Q: How does a binder grip a site where aromatic and aliphatic side chains sit among polar and charged ones? The target is an AraC effector-binding domain-containing protein from Gammaproteobacteria, and the binder is a nanobody.

Target: MEVVEVKGFEIQGLILRTRNEIEMNPETANIPKHVEYVDSNLVIDYQSGARAYSVYCNYESDVNGYFDVLMGSNEVSSSNIELSSVSVVSGSYLKFESEGEFPTAVIAAWQSVWSYFGSPNCAHERAYTTDFEQYDSATKVSVYIALK

Starting nanobody: EVQLLESGGGEVQPGGSLRLSCAASGFTFKLYLMSWYRQAPGKQREWVSTIPPDGSTFYAESVKGRFTISRDNAKNTLYLQMSSLRAEDTAVYYCAAAQGAGPSGFYYYNEDNAYWGQGTLVTVKP

Predicted complex (target, then binder):
Amino acid sequence: MEVVEVKGFEIQGLILRTRNEIEMNPETANIPKHVEYVDSNLVIDYQSGARAYSVYCNYESDVNGYFDVLMGSNEVSSSNIELSSVSVVSGSYLKFESEGEFPTAVIAAWQSVWSYFGSPNCAHERAYTTDFEQYDSATKVSVYIALK
Amino acid sequence: EVQLLESGGGEVQPGGSLRLSCAASGFTFKLYLMSWYRQAPGKQREWVSTIPPDGSTFYAESVKGRFTISRDNAKNTLYLQMSSLRAEDTAVYYCAAAQGAGPSGFYYYNEDNAYWGQGTLVTVKP
């Protein structure tokens, strides 16, 4: 993990507003359905250099309040439906990389996030502006956590 | 191999208290979302409470204010402190462990990707 400076940029995609209480109950969870919805309605040309992103934003407070999840790309080739856009906020981020088959690699990256921010030795505080997953390849993902 | 072993179930009077434990092994406990579920006779299994790796706690509306979930990562043990028990709390209580992705790790969680214990029976006398 390392601290990096991110210049803001825009991501187009499909947006869902949810909260962890909804997602914890398998009967009410919306994010798994949203993944399927995105896969059915977006085409991303990875060979052109476009990347897939998941952006967590518009936090009501922290992850215990409502937040938005936008799943999309910096360059969408085509879409069956109208897309939303969100801006990743400029600033300092803590970057967590993971490599391997998905979803295992994505899970491992987030486990590193929880382990670090749950540690008594954590030297950083989360901003809750925008956090994002950047899919660098079919086997590599980076999770960026906004810092105060 | 993953094992989840629940204990602490038993009979209790209405308004009473019980503490359930779930001893875990075979995985890196501190990195998993740990949950309690329950299944009353003739009913579908229902979610009760979850504690993700970051220590946040979440409860079904029916148990808020009466049940407290906690975890001891040094002992690889999940707990459920149950208070003000009612007849409708009678069920087999199951411990579950799952991995997930996202800000709290929840949205990849489902029954097909979770490990389950065998359950411990809680009976609240009428």

A: It has to cover the greasy surfaces without stranding polar groups. All structures and binding outcomes here are computed, not measured. Numbering runs sequentially along each chain rather than by an antibody scheme, and residues are the binder's unless marked as the target's.

Q: S56, in CDR2, grazes target N64. Would S56G be worth keeping?

A: Yes, predicted binding improves greatly, making this the running best. Glycine has no steady contact, while framework E61 no longer sits near the like charge of target E21. That relief, or a freer backbone, may explain the gain.

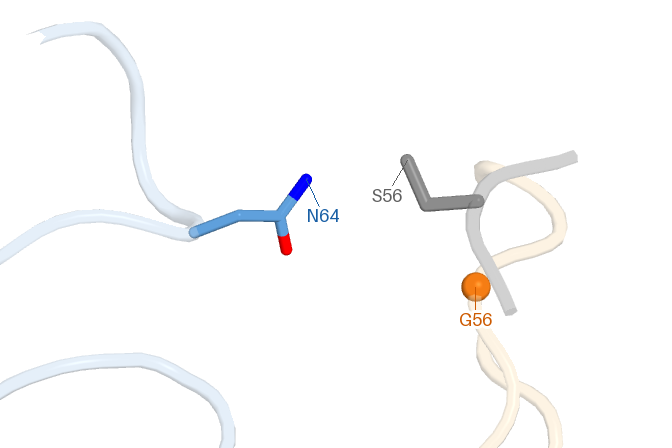
S56G beside target N64, with the old side chain gray, the new one orange and target residues blue. Dashes in these pictures mark polar contacts in a single prediction; some don't hold up in repeat predictions, and the text doesn't count them.

Q: P103, in CDR3, rests against target Y56 and W110. What's the likely effect of P103A?

A: Likely a loss in binding. Alanine keeps target Y56 but loses W110. Proline's ring probably supplies both a fitted surface and a constrained backbone.

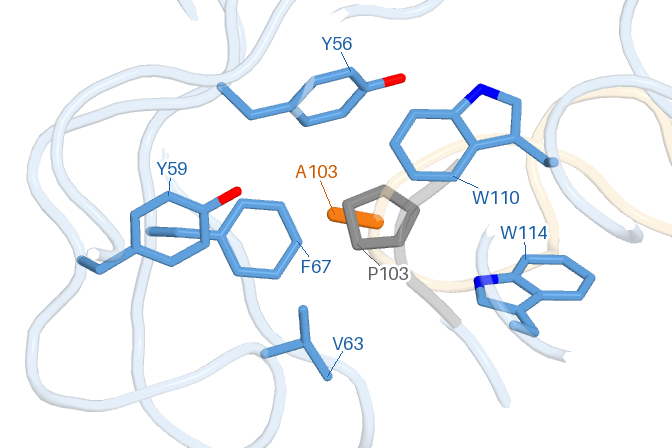
P103A among target Y56, F67 and W110.

Q: The backbone of G102, next door, hydrogen-bonds to target W114. Is binding increased, decreased or unchanged with G102T?

A: Sharply decreased, in the prediction. The bond goes, the nanobody shifts, and threonine only brushes target W110 and W114. There may be no room for a side chain.

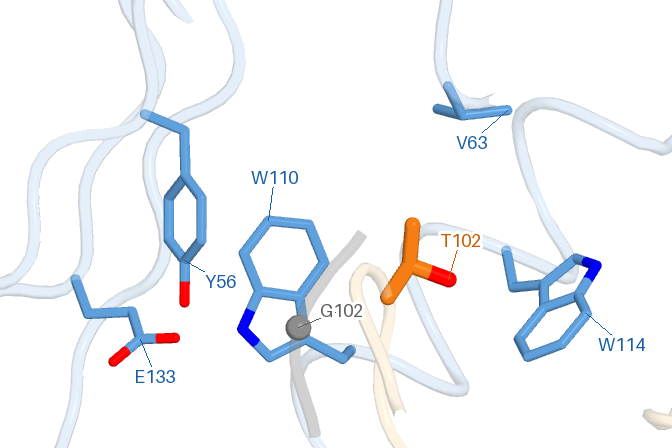
G102T near target W110 and W114.

Q: Back at P103, against target Y56 and W110, is P103Y an improvement or a regression?

A: A large predicted regression. Tyrosine meets the same two aromatics, but the pose moves and S104 loses its hydrogen bond to target N20. The bigger ring seems to displace the loop.

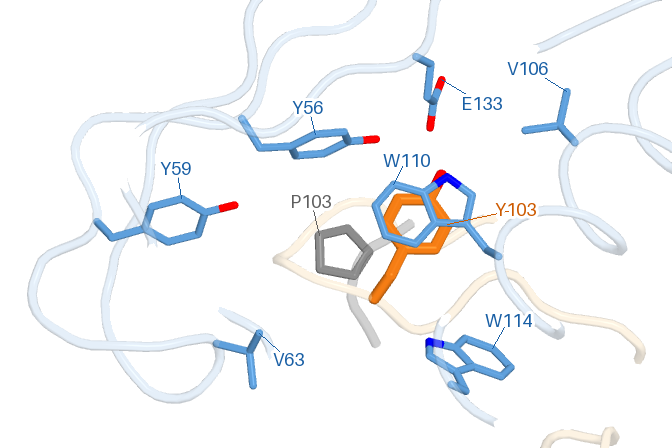
P103Y among target Y56, W110 and W114.

Q: In CDR2, T50 skims target M24 and P53 lies against target W114; in CDR3, A101 contacts target W110. Does T50K/P53V/A101M retain, exceed or fall short of the running best's binding?

A: It is predicted to fall far short, with no reliable bound arrangement. Added bulk or charge could be responsible, but this step cannot separate the substitutions.

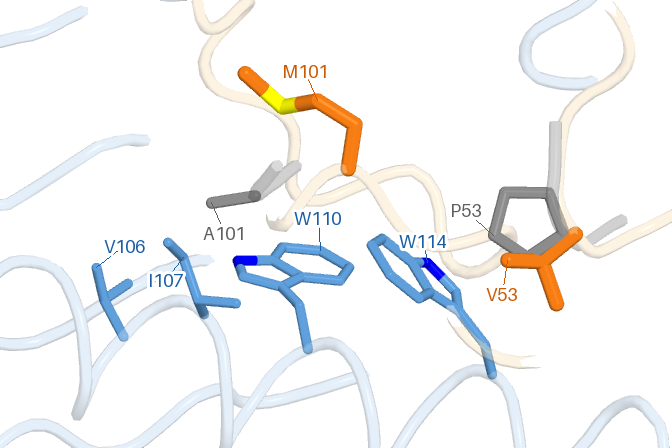
A101M and P53V, overlaid on the earlier pose, near target W110 and W114.

Q: Y109, in CDR3, has no steady target contact at this stage. Would Y109I be worth adopting?

A: Not especially; predicted binding barely changes, so tyrosine stays. Isoleucine finds no lasting partner either, which may be why.

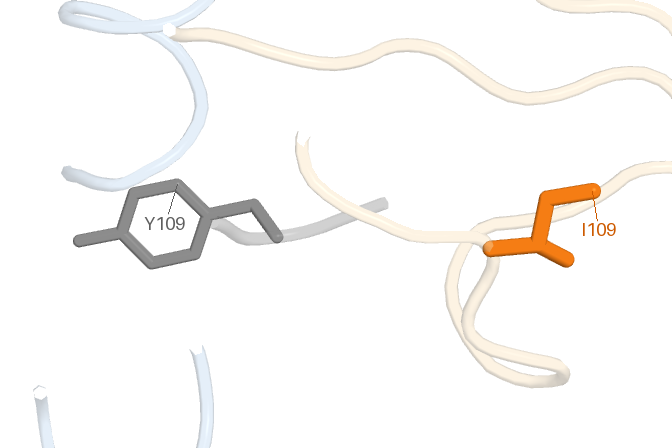
Y109I with the old binder overlaid on the new pose and no target residue close enough to draw.

Q: T50 only skims target M24. What's the likely effect of T50L alone?

A: Likely a large loss in binding. The nanobody can no longer be placed with confidence. Both variants with a longer side chain here fare badly, suggesting limited space.

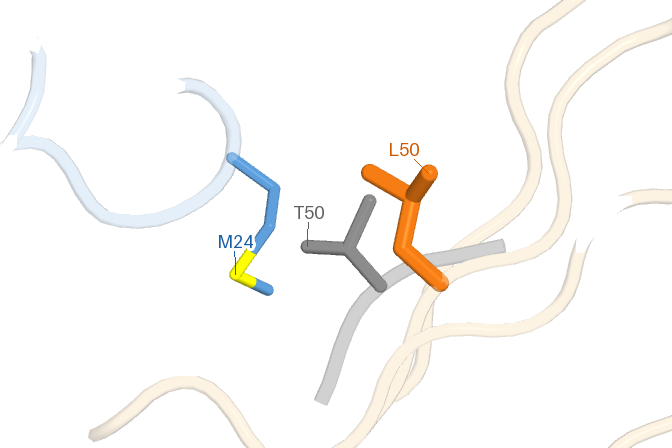
T50L beside target M24.

Q: G100, in CDR3, lightly touches target I107 and W114. How would you classify binding with G100A?

A: Increased, by prediction, so it joins S56G in the running best. Alanine's contacts remain light, though T50 now settles against target M24. The methyl group may steady the loop.

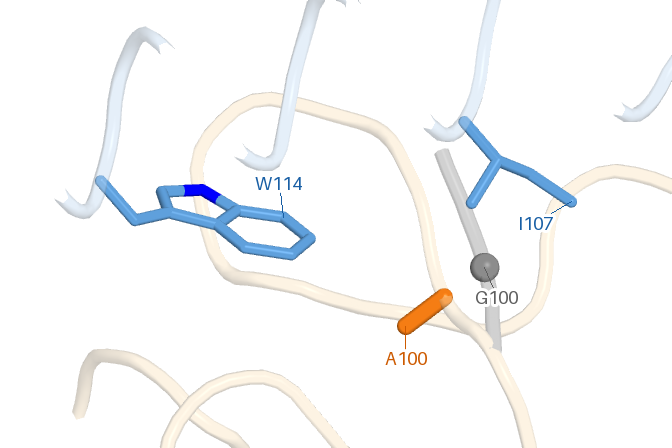
G100A near target I107 and W114.

Q: In CDR3, G102 bonds to target W114, Y107 grazes target P32, and Y109 now leans on target V35 and the target's own P103. Is G102L/Y107E/Y109F an improvement or a regression?

A: A severe predicted regression, without a dependable pose. The G102T result makes leucine a suspect, but the other substitutions may contribute.

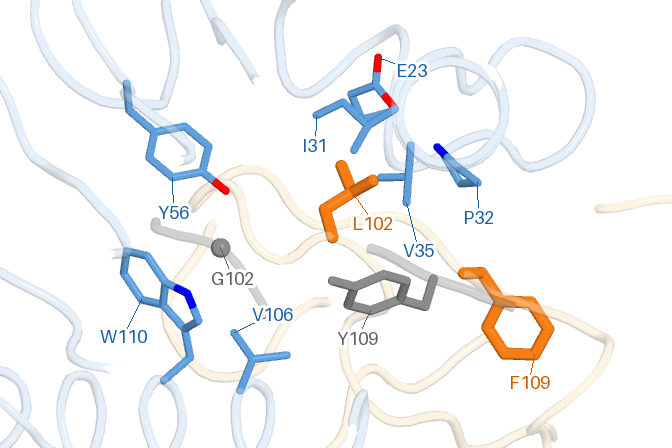
G102L and Y109F, overlaid on the earlier pose, near target V35, Y56 and W110.

Q: S104, in CDR3, hydrogen-bonds to target N20 and contacts target V63. Does S104D match, exceed or fall short of the running best?

A: Its modelled binding falls far short. Aspartate touches both residues but lacks the hydrogen bond. Confining a larger, charged group beside a valine is probably costly.

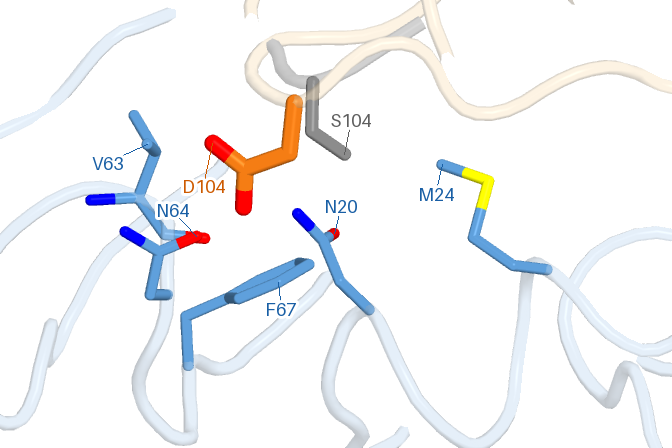
S104D near target N20 and V63.

Q: F106, also in CDR3, nestles among target M24, I31, Y56 and F67. Would F106H be worth keeping?

A: Not especially; expected binding is about level, and phenylalanine stays. Histidine contacts target E23, I31 and F67, so this position appears to tolerate a different ring.

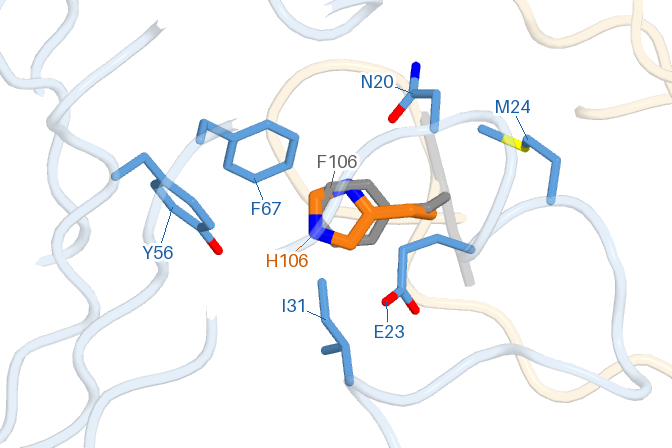
F106H among target E23, I31 and F67.

Q: G102 still bonds to target W114. What's the likely effect of G102T now that A100 is present?

A: Likely a heavy loss again. Threonine presses on target W110, the pose shifts, A101 loses that tryptophan, and S104 loses its hold on target N20 and V63. Crowding seems to spread along the loop.

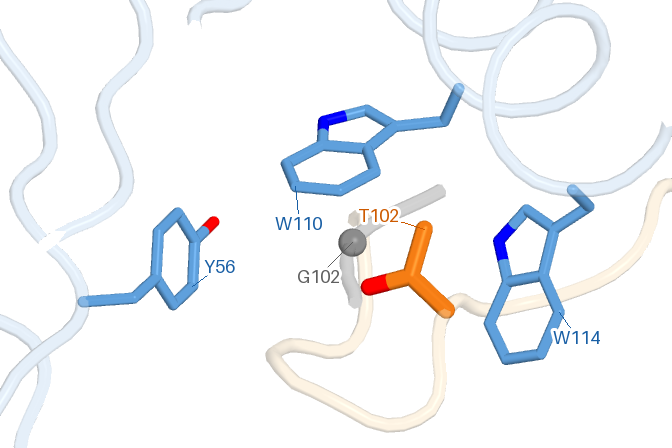
G102T near target Y56, W110 and W114.

Q: P103 now touches target Y56, V63 and W110. Does P103F increase binding, decrease it or leave it unchanged?

A: Computed binding decreases greatly. Phenylalanine keeps those partners and adds target Y59 and Y128, yet T50 and S104 lose contacts. As with tyrosine, the large ring apparently fits at the expense of other residues.

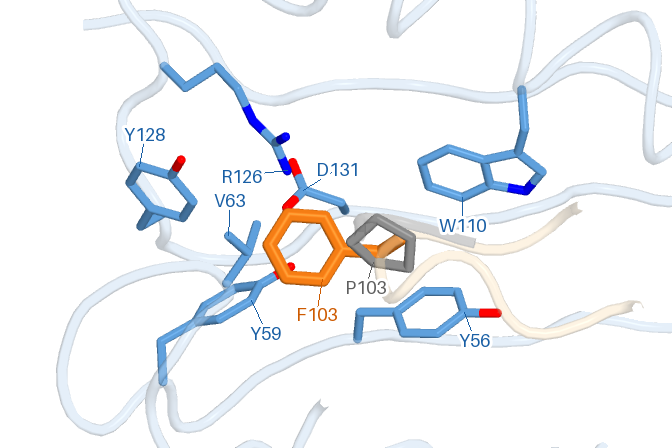
P103F among target Y56, Y59, W110 and Y128.

Q: L33 in CDR1 brushes target M24, and D54 in CDR2 rests on target W114. Y108 in CDR3 contacts target I31, M71 and E133, hydrogen-bonding to target S54 and E133. Is L33M/D54G/Y108A an improvement or a regression?

A: A major predicted regression. M33 still brushes target M24, G54 hardly reaches target W114, and A108 has no steady partner. Losing tyrosine's contacts is a plausible cause, though it isn't isolated.

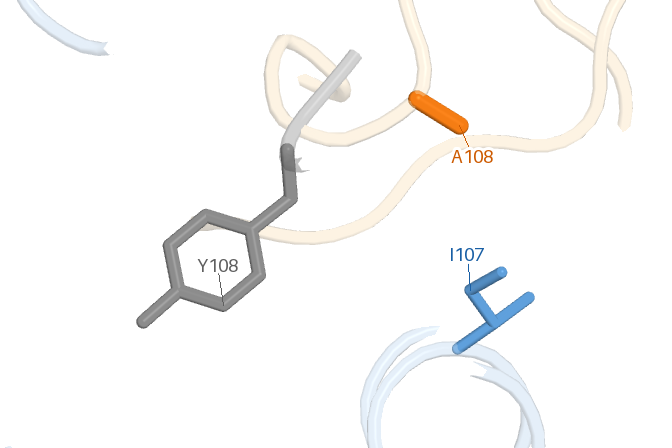
Y108A near target I107, with the old binder overlaid on the new pose.

Q: Returning to G102 and its bond to target W114, does G102K retain, exceed or fall short of the running best's binding?

A: It falls far short in the prediction, and no trustworthy pose emerges. Every replacement tried suggests that the position needs glycine's small size or backbone freedom.

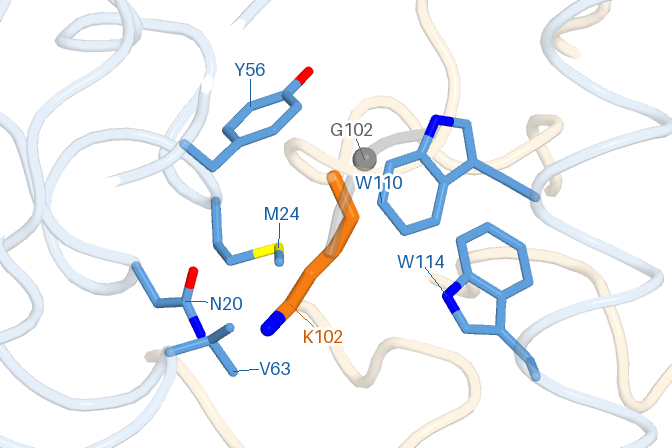
G102K, overlaid on the earlier pose, near target Y56, W110 and W114.

Q: F29, in CDR1, makes no steady contact with the target. Would F29V be worth adopting?

A: Yes, predicted binding improves, and it is carried forward. Valine has no steady contact either, although the backbone of P103 gains a hydrogen bond to target W114. Direct contacts don't explain this result.

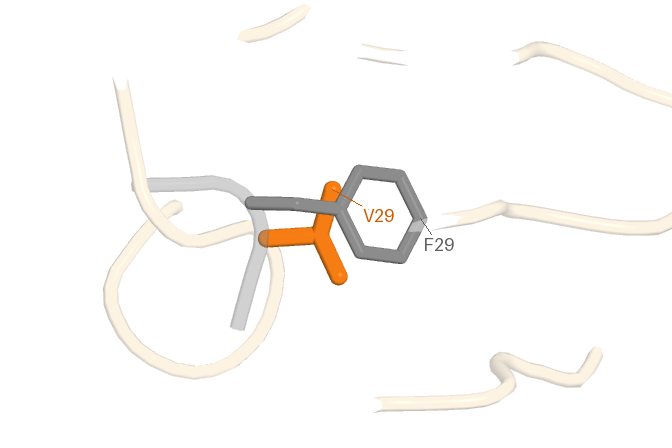
F29V, with no target residue close enough to draw.

Q: D54 now forms a salt bridge with target R126, S104 bonds to target N20 and touches V63, and F106 contacts target E23, I31, Y56 and F67. What's the likely effect of D54E/S104G/F106M?

A: Likely a gain in binding, and all three are kept. E54 holds the salt bridge, reaches target V63 and W114, and hydrogen-bonds to the latter. G104 makes only glancing contacts, while the backbone of P103 switches its bond from target W114 to N20. M106 lies against target E23, I31, F67 and V69. Longer reach and a more adaptable loop may help, but the credit belongs to the set.

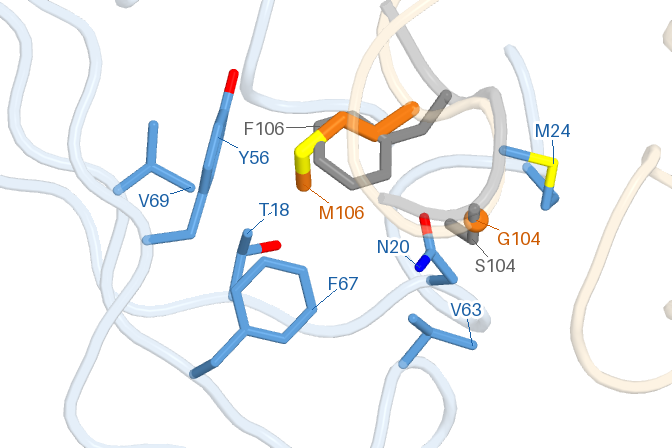
F106M and S104G near target N20, V63, F67 and V69.

Q: Which design ranks highest overall?

A: The one carrying F29V/D54E/S56G/G100A/S104G/F106M. It is predicted to bind far better than the start, with a confidently modelled interface.

Its sequence: EVQLLESGGGEVQPGGSLRLSCAASGFTVKLYLMSWYRQAPGKQREWVSTIPPEGGTFYAESVKGRFTISRDNAKNTLYLQMSSLRAEDTAVYYCAAAQAAGPGGMYYYNEDNAYWGQGTLVTVKP

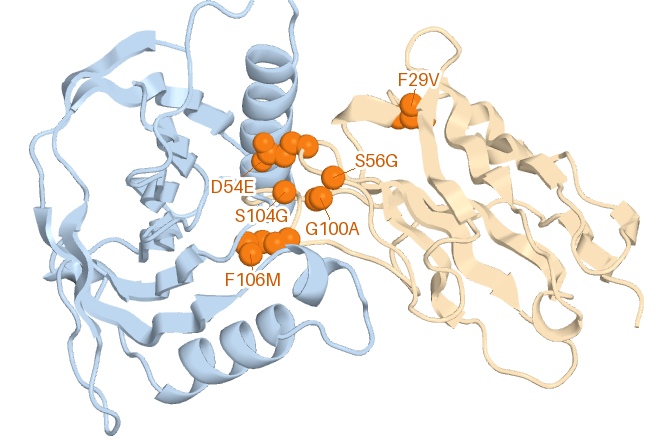
The whole final complex, with the target pale blue, the binder pale orange and side chains that differ from the start as orange spheres.

Q: What does this target want from a binder?

A: The predictions favor a compact CDR3 tip against the target's aromatic residues: alanine at 100 and 101, glycine at 102, and proline at 103 against target Y56, F67 and W110. Position 104 does best small and uncharged. At 106, phenylalanine, histidine or, in combination, methionine can cover target I31 and F67, with the tyrosines at 107 and 108 adding packing and hydrogen bonds.

Around that loop, the favored design surrounds target M24 with hydrophobic L33, W47 and F58, and meets target W114 with L31, P53 and E54. It pairs E54 with target R126 and K64 with target E21, and has glycine at 56 and valine at 29.

The predictions argue against any side chain at 102, alanine or large aromatics at 103, aspartate at 104 and longer residues at 50. Extra contacts from a bigger side chain appear to be a poor trade here when they unsettle the rest of the interface.